The target is a DUF222 domain-containing protein from Amycolatopsis, or possibly one domain of it: MTSTERRSRIEQMYGPGCMIECISPSVATERAEELTRASTARDLGSSNGYFAGMATELLSRYLLAAAILGEDSATILSWARSRGAQPWTALAERDDIVPEGWLSTRETIDSLPAATQAACFATVLSALRLPADG

The starting binder is a 113-residue nanobody (VHH): EVQLVESGGGVVQPGGSLRLSCVASRITLSGFAMAWYRQTPGNQRDWLATIYFRGKARYADSVKGRFTVSRDNAKNTVYLQMNSLRPEDTALYYCRDFLDDYWGQGTLVTVSS

In silico complex, binder last:
Amino acid sequence: MTSTERRSRIEQMYGPGCMIECISPSVATERAEELTRASTARDLGSSNGYFAGMATELLSRYLLAAAILGEDSATILSWARSRGAQPWTALAERDDIVPEGWLSTRETIDSLPAATQAACFATVLSALRLPADG
Amino acid sequence: EVQLVESGGGVVQPGGSLRLSCVASRITLSGFAMAWYRQTPGNQRDWLATIYFRGKARYADSVKGRFTVSRDNAKNTVYLQMNSLRPEDTALYYCRDFLDDYWGQGTLVTVSS
């Protein structure tokens, strides 16, 4: 019901100033799982745990990249829409923080059929959408 | 071993100003984001401000325009300048290092007439 407030879904779930906490890869992973789990429960799609798992990975990378760059959820939504390089460049520049193998998620997603790619990005968008009526 | 030491707290009248310092003794701050929080008894810690690796700062709405976070990498120090202080700003103020997930011991700010 606070869905009409100015706060993003991420801030509603984790509080203001929470994005920097995702500088920890384990926190980014946990939050990506929590956010996508709630979204997946709302979306019927039976289906395919494979793209849900890929969407969770994608969101965790976006959360860590936002923490590195000092960005917020609006920027993550922009990345999911544009599918651009900025988050991946940010991750590549901080190998002191980013776990081994995290950059390969982009290549893995790029190798998927176009419809599956679209489902992964749509899941990220849905995971960040304000909970008003969904 | 990382040690964070806050200082600069004290008693001040409403409308006054204080500058808090957070000094790191065993790491170079230039590669890390640092944040300020405050806590009153019986409540969880409230985020106030974060200063990022390259100097970008973000603020909680409750302090935006009144508080300013900054860093001096030569002194390995992060600051919180607090202006237009109000009684509700009375709290224990902490800095936080996100690299090692370490907190300082806190410095007490009391705003009272």
């Amino acid at each position: 019901m606070t869905s009409t407030e100015r706060r993003s879904r991420i801030e509603q779930m984790y509080g203001p100033g929470c994005m920097i906490e995702c500088i920890s890869p384990s926190v980014a992973t946990e939050r990506a799982e929590e956010l996508t789990r709630a979204s997946t429960a709302r979306d019927l799609g039976s289906s395919n745990g494979y793209f849900a798992g890929m969407a969770t990975e994608l969101l965790s990378r976006y959360l860590l990249a936002a923490a590195i760059l000092g960005e917020d959820s609006a920027t993550i939504l922009s990345w999911a829409r544009s599918r651009g390089a900025q988050p991946w460049t940010a991750l590549a520049e901080r190998d002191d923080i980013v776990p081994e193998g995290w950059l390969s998620t982009r290549e893995t997603i790029d190798s998927l059929p176009a419809a599956t790619q679209a489902a992964c990005f749509a899941t990220v968008l849905s995971a960040l959408r304000l909970p008003a009526d969904g | 071993e990382v040690q964070l030491v806050e200082s600069g707290g004290g008693v001040v009248q409403p409308g006054g100003s204080l500058r808090l310092s957070c000094v790191a003794s065993r790491i170079t701050l230039s590669g890390f984001a640092m944040a300020w929080y405050r806590q009153t008894p019986g409540n969880q810690r409230d985020w106030l401000a974060t200063i990022y690796f390259r100097g970008k700062a973000r603020y909680a709405d409750s302090v935006k325009g009144r508080f300013t976070v900054s860093r001096d990498n030569a002194k390995n120090t992060v600051y919180l300048q607090m202006n237009s202080l109000r009684p509700e700003d009375t709290a224990l103020y902490y800095c936080r290092d996100f690299l090692d997930d370490y907190w300082g011991q806190g410095t007490l700010v009391t705003v009272s007439s």

The site combines hydrophobic helical residues of the target (Ile20, Ile23, Ala67, Ile68) with an acidic loop (Gly70, Glu71, Asp72) and the charged Glu21, Glu93 and Arg94. The nanobody meets it with all three CDRs and the framework residue Trp47. Numbering is sequential along each chain and follows no antibody scheme. All structures and binding outcomes here come from prediction, and none has been measured. Each mutant is built on and compared with the best design so far, called the working design.

The first mutant carries R58N in CDR2, where Arg58 donates a hydrogen bond to the backbone of target Gly70. The modelled interaction gets weaker, and the starting sequence stays in use. The mutant cannot be placed reliably on the target, but asparagine is plausibly too short to reach that backbone.

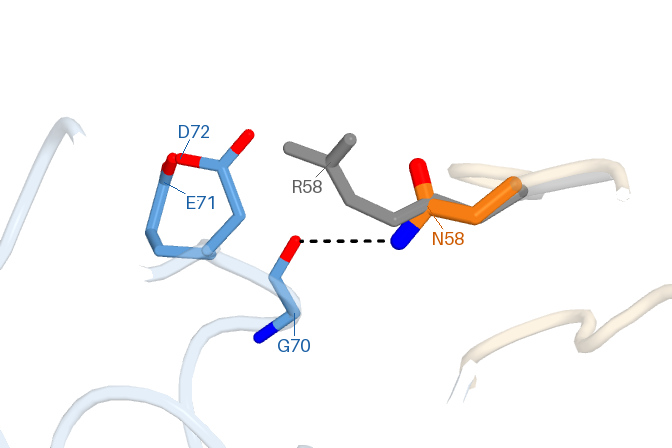
R58N near target Gly70, Glu71 and Asp72, with the old side chain in gray, the new one in orange and target residues in blue. Dashes in these pictures mark polar contacts in a single prediction; a bond that most other predictions lack is treated as absent in the text.

A33Y and F98Y alter CDR1 Ala33, which touches target Ile20, and CDR3 Phe98, which lies against target Ile20, Glu21 and Ile23. This mutant is predicted to bind more weakly and is dropped. Its contacts are uncertain. Added bulk or polar hydroxyls may fit the hydrophobic patch poorly, though neither replacement can be singled out.

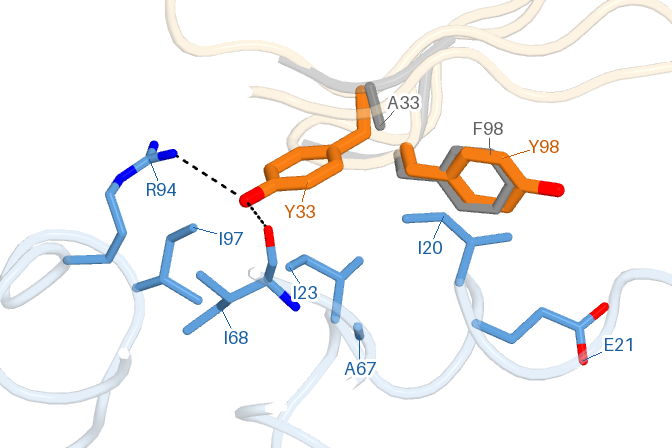
A33Y and F98Y with target Ile20, Glu21, Ile23 and surrounding residues.

A33L replaces the same alanine beside target Ile20, while L99V changes a CDR3 leucine with no lasting target contact. The modelled interaction gets stronger, and both replacements enter the working design. Leu33 reaches target Ile23 as well as Ile20, and Val99 stays out of the interface. Elsewhere, binder Arg58 comes to rest against target Asp72, and binder Gly31 loses its backbone hydrogen bond to target Arg94. Fuller hydrophobic packing by Leu33 is a likely explanation, but Val99 may also contribute.

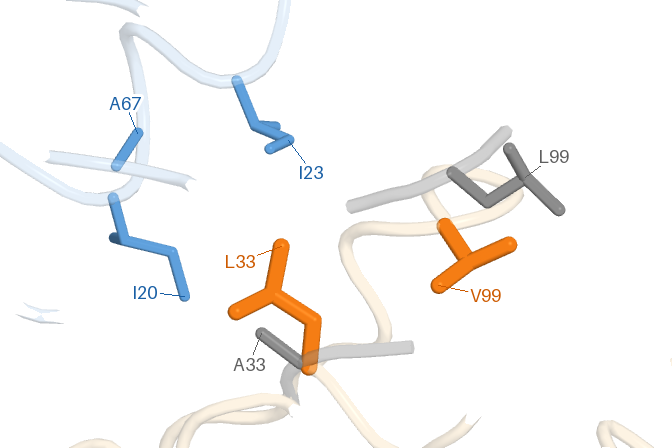
A33L and L99V with target Ile20, Ile23 and Ala67.

Y52L and K56R both fall in CDR2. Tyr52 covers target Ile20, Ala67 and Gly70, while Lys56 lies along target Gly70, hydrogen-bonds to its backbone and forms a salt bridge with target Glu71. Predicted binding is much weaker, and the working design stands. No dependable arrangement emerges. Leucine may cover less than the aromatic ring, or arginine may fit the loop poorly despite keeping the charge.

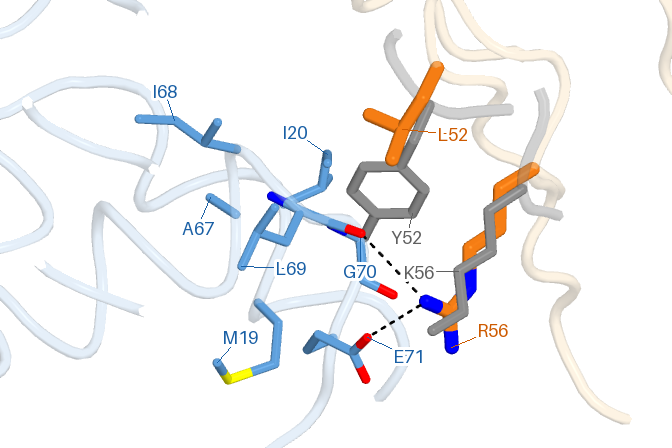
Y52L and K56R with target Met19, Ile20 and Ala67 through Glu71.

R58N is next applied to the working design, in which Arg58 hydrogen-bonds to the target's Gly70 backbone, pairs with its Glu71 and Asp72, and leans on the latter. The mutant is predicted to bind much more weakly and is set aside. The placement of Asn58 is unresolved, but a short, neutral amide probably cannot replace the reach and charge of arginine at this acidic loop.

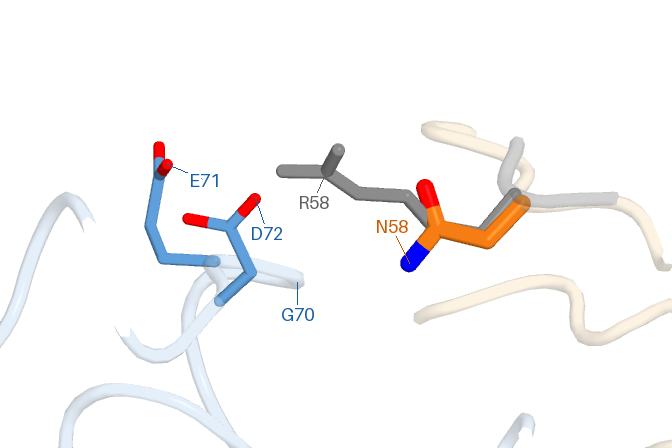
R58N beside target Gly70, Glu71 and Asp72.

D101N neutralizes a CDR3 aspartate that makes no persistent contact with the target. The modelled interaction gets weaker, so Asp101 is retained. Asn101 does not engage the target either, and the contacts leave the result unexplained.

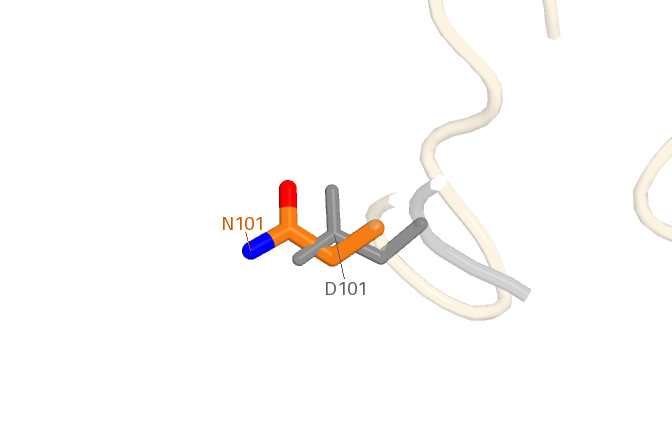
D101N, with no target residue near enough to show.

F32T changes a CDR1 phenylalanine without a stable target contact, and is paired with R58N at the arginine that holds target Gly70, Glu71 and Asp72. Much weaker binding is predicted, and neither is kept. The complex is poorly defined. Since R58N alone causes a large loss, this mutant says little about Thr32.

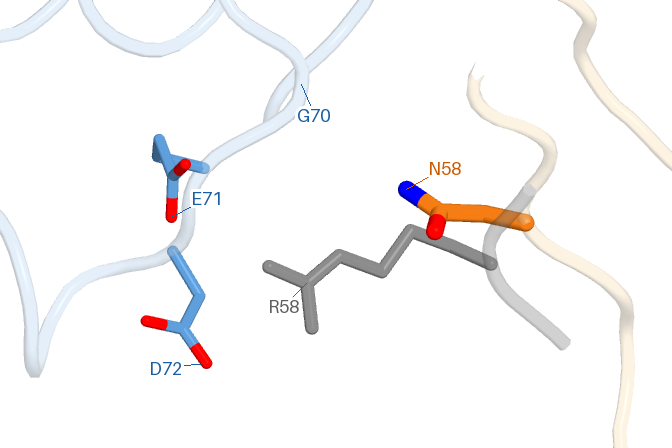
The R58N replacement of this mutant, with target Gly70, Glu71 and Asp72.

L33M and F98L alter binder residues that share target Ile20 and Ile23, with Phe98 also touching target Glu21. The modelled interaction gets much weaker, and the pair is discarded. No trustworthy contacts can be assigned. Both new side chains are hydrophobic, which suggests that shape also matters at one or both positions.

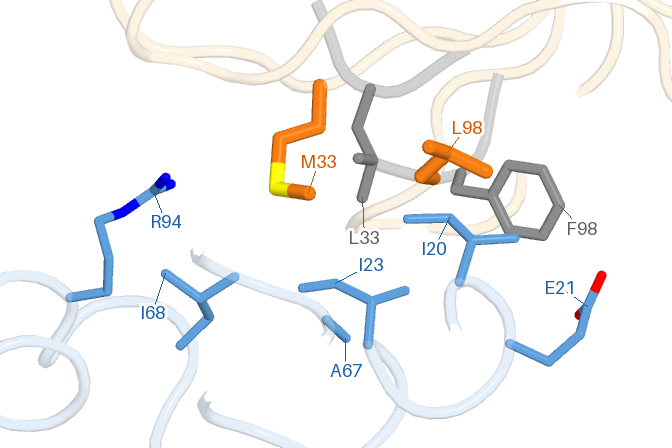
L33M and F98L with target Ile20, Glu21, Ile23, Ala67, Ile68 and Arg94.

Another mutant combines R58N, at the arginine facing the target's acidic loop, with D100N, at a CDR3 aspartate lacking any regular target contact. It is predicted to bind much more weakly and is not adopted. Its binding geometry is uncertain. The pair preserves the binder's net charge, hinting that Arg58 matters through its local contacts, although the separate effect of D100N is unknown.

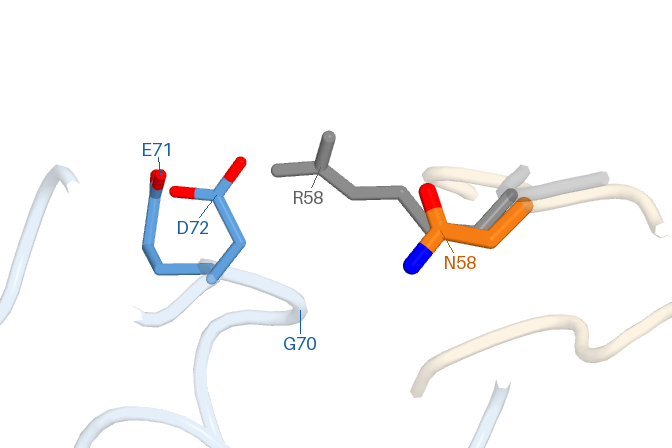
The R58N replacement next to target Gly70, Glu71 and Asp72.

R58Q and F98V affect both parts of the site, since Arg58 engages target Gly70 through Asp72 and Phe98 covers target Ile20, Glu21 and Ile23. The modelled interaction gets much weaker, leaving the working design unchanged. The nanobody shifts: Gln58 only grazes target Ile20, Gly70 and Glu71, and Val98 keeps just target Ile20. Binder Tyr52 loses target Ile20 and Ala67, and binder Phe53 loses target Ile23, although binder Arg96 gains a salt bridge to target Glu21. The lost charge and the smaller hydrophobic surface may both contribute.

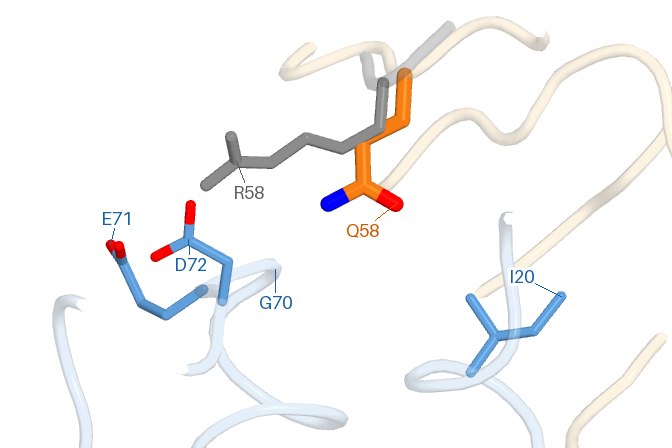
The R58Q replacement with target Ile20, Gly70, Glu71 and Asp72.

S30N changes a CDR1 serine that brushes target Arg94, and F98R replaces the ring over target Ile20, Glu21 and Ile23. The mutant is predicted to bind much more weakly and is rejected. It has no well-defined position on the target. Arginine could in principle pair with target Glu21, but its charge probably suits the neighbouring isoleucines poorly. A share for Asn30 cannot be excluded.

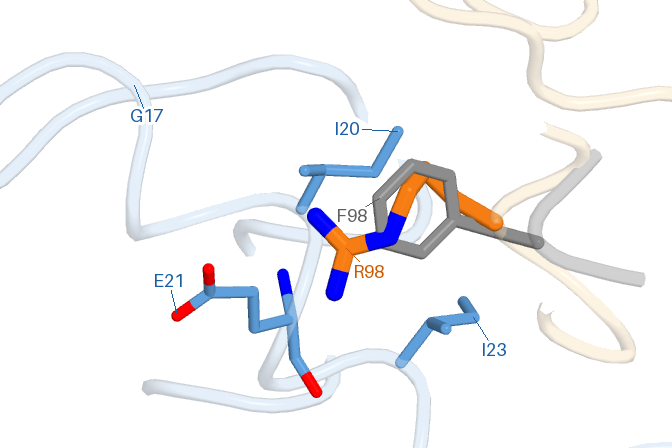
F98R laid onto the earlier design's pose, with target Gly17, Ile20, Glu21 and Ile23.

L29V shortens a CDR1 leucine that has no sustained contact with the target. This mutant is predicted to bind more tightly and becomes the working design, retaining Leu33 and Val99. Val29 also lies outside the interface, so direct contacts do not explain the gain. An effect on the conformation of CDR1 is possible.

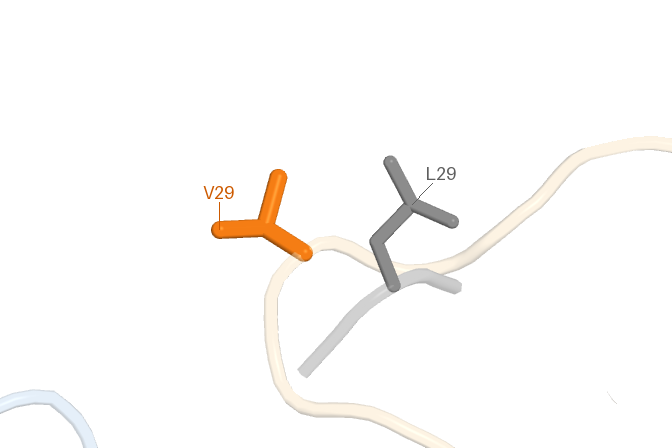
L29V, with the old binder laid onto the new pose and no target residue within range.

F98V alone replaces the phenylalanine lying against target Ile20, Glu21 and Ile23. The modelled interaction gets much weaker, and Phe98 stays. Val98 reaches only target Ile20, and binder Arg58 loses its salt bridge to target Asp72. Binder Gly31 regains its backbone hydrogen bond to target Arg94, and binder Arg96 pairs with target Glu21, but these do not compensate. Valine appears too small to span the surface that the ring covers.

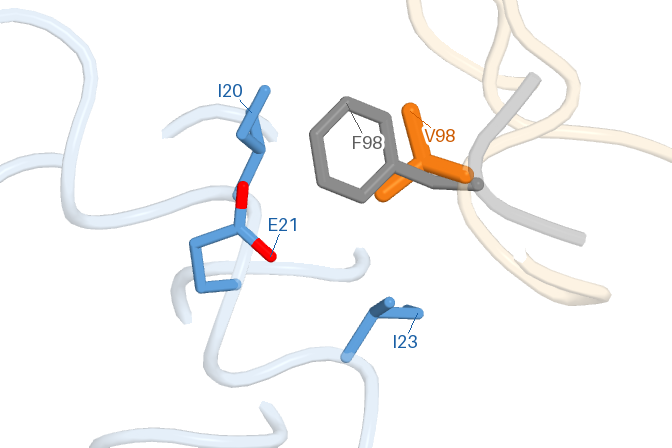
F98V with target Ile20, Glu21 and Ile23.

F32T and D101N change CDR1 and CDR3 residues, neither of which touches the target consistently. Predicted binding is much weaker, and both are reverted. The mutant's contacts cannot be established. D101N was already unfavourable in the previous working design, but the two effects are not separated here.

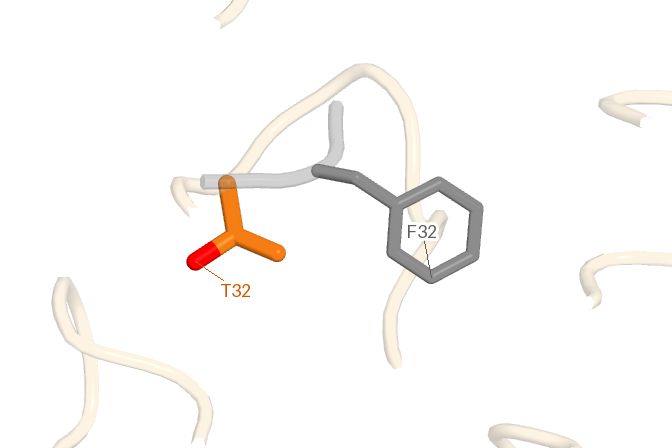
The F32T replacement of this mutant, with no target residue close enough to draw.

F32T by itself removes the same CDR1 ring, which has no steady partner on the target. The mutant is predicted to bind much more weakly, so Phe32 is kept. The complex is not reliably modelled, and no direct contact accounts for the loss. Phe32 may support CDR1 from within and help position the adjacent Leu33.

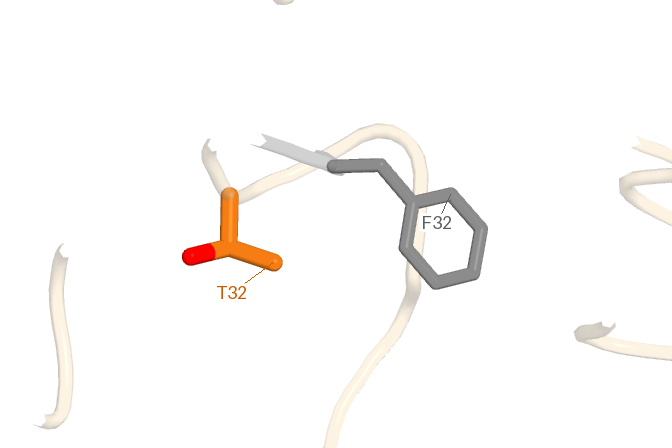
F32T, with no target residue in drawing range.

The best design overall carries L29V, A33L and L99V. It is predicted to bind much more tightly than the starting nanobody, with moderate confidence in the modelled interface.

Its sequence is: EVQLVESGGGVVQPGGSLRLSCVASRITVSGFLMAWYRQTPGNQRDWLATIYFRGKARYADSVKGRFTVSRDNAKNTVYLQMNSLRPEDTALYYCRDFVDDYWGQGTLVTVSS

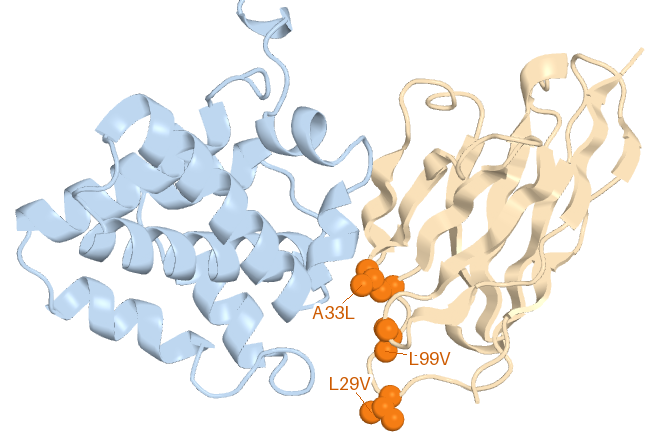
The final complex, with the target in pale blue, the binder in pale orange and the side chains changed by L29V, A33L and L99V as orange spheres.

The predictions favour a binder that covers target Ile20 and Ile23 with well-fitted hydrophobic side chains. Phenylalanine is preferred at binder position 98, and leucine at 33 fits well, though it was introduced only alongside Val99. Binder Thr50, Tyr52 and Phe53 extend this cover, with the aromatic rings reaching target Ala67 and Ile68, while binder Trp47 rests on target Pro16 and Gly17. The acidic parts of the site are matched by long, positive side chains, most clearly binder Arg58 at target Gly70, Glu71 and Asp72, along with binder Lys56 at target Glu71 and binder Arg54 at target Glu93.

Within the binder, the predictions argue against neutral amides at position 58, a small side chain at 98, and the combination of Y52L with K56R. Every mutant that replaces Phe98 fares worse, although only valine is tested alone. Positions outside the interface also count, and the models prefer valine to leucine at 29, phenylalanine to threonine at 32 and aspartate to asparagine at 101.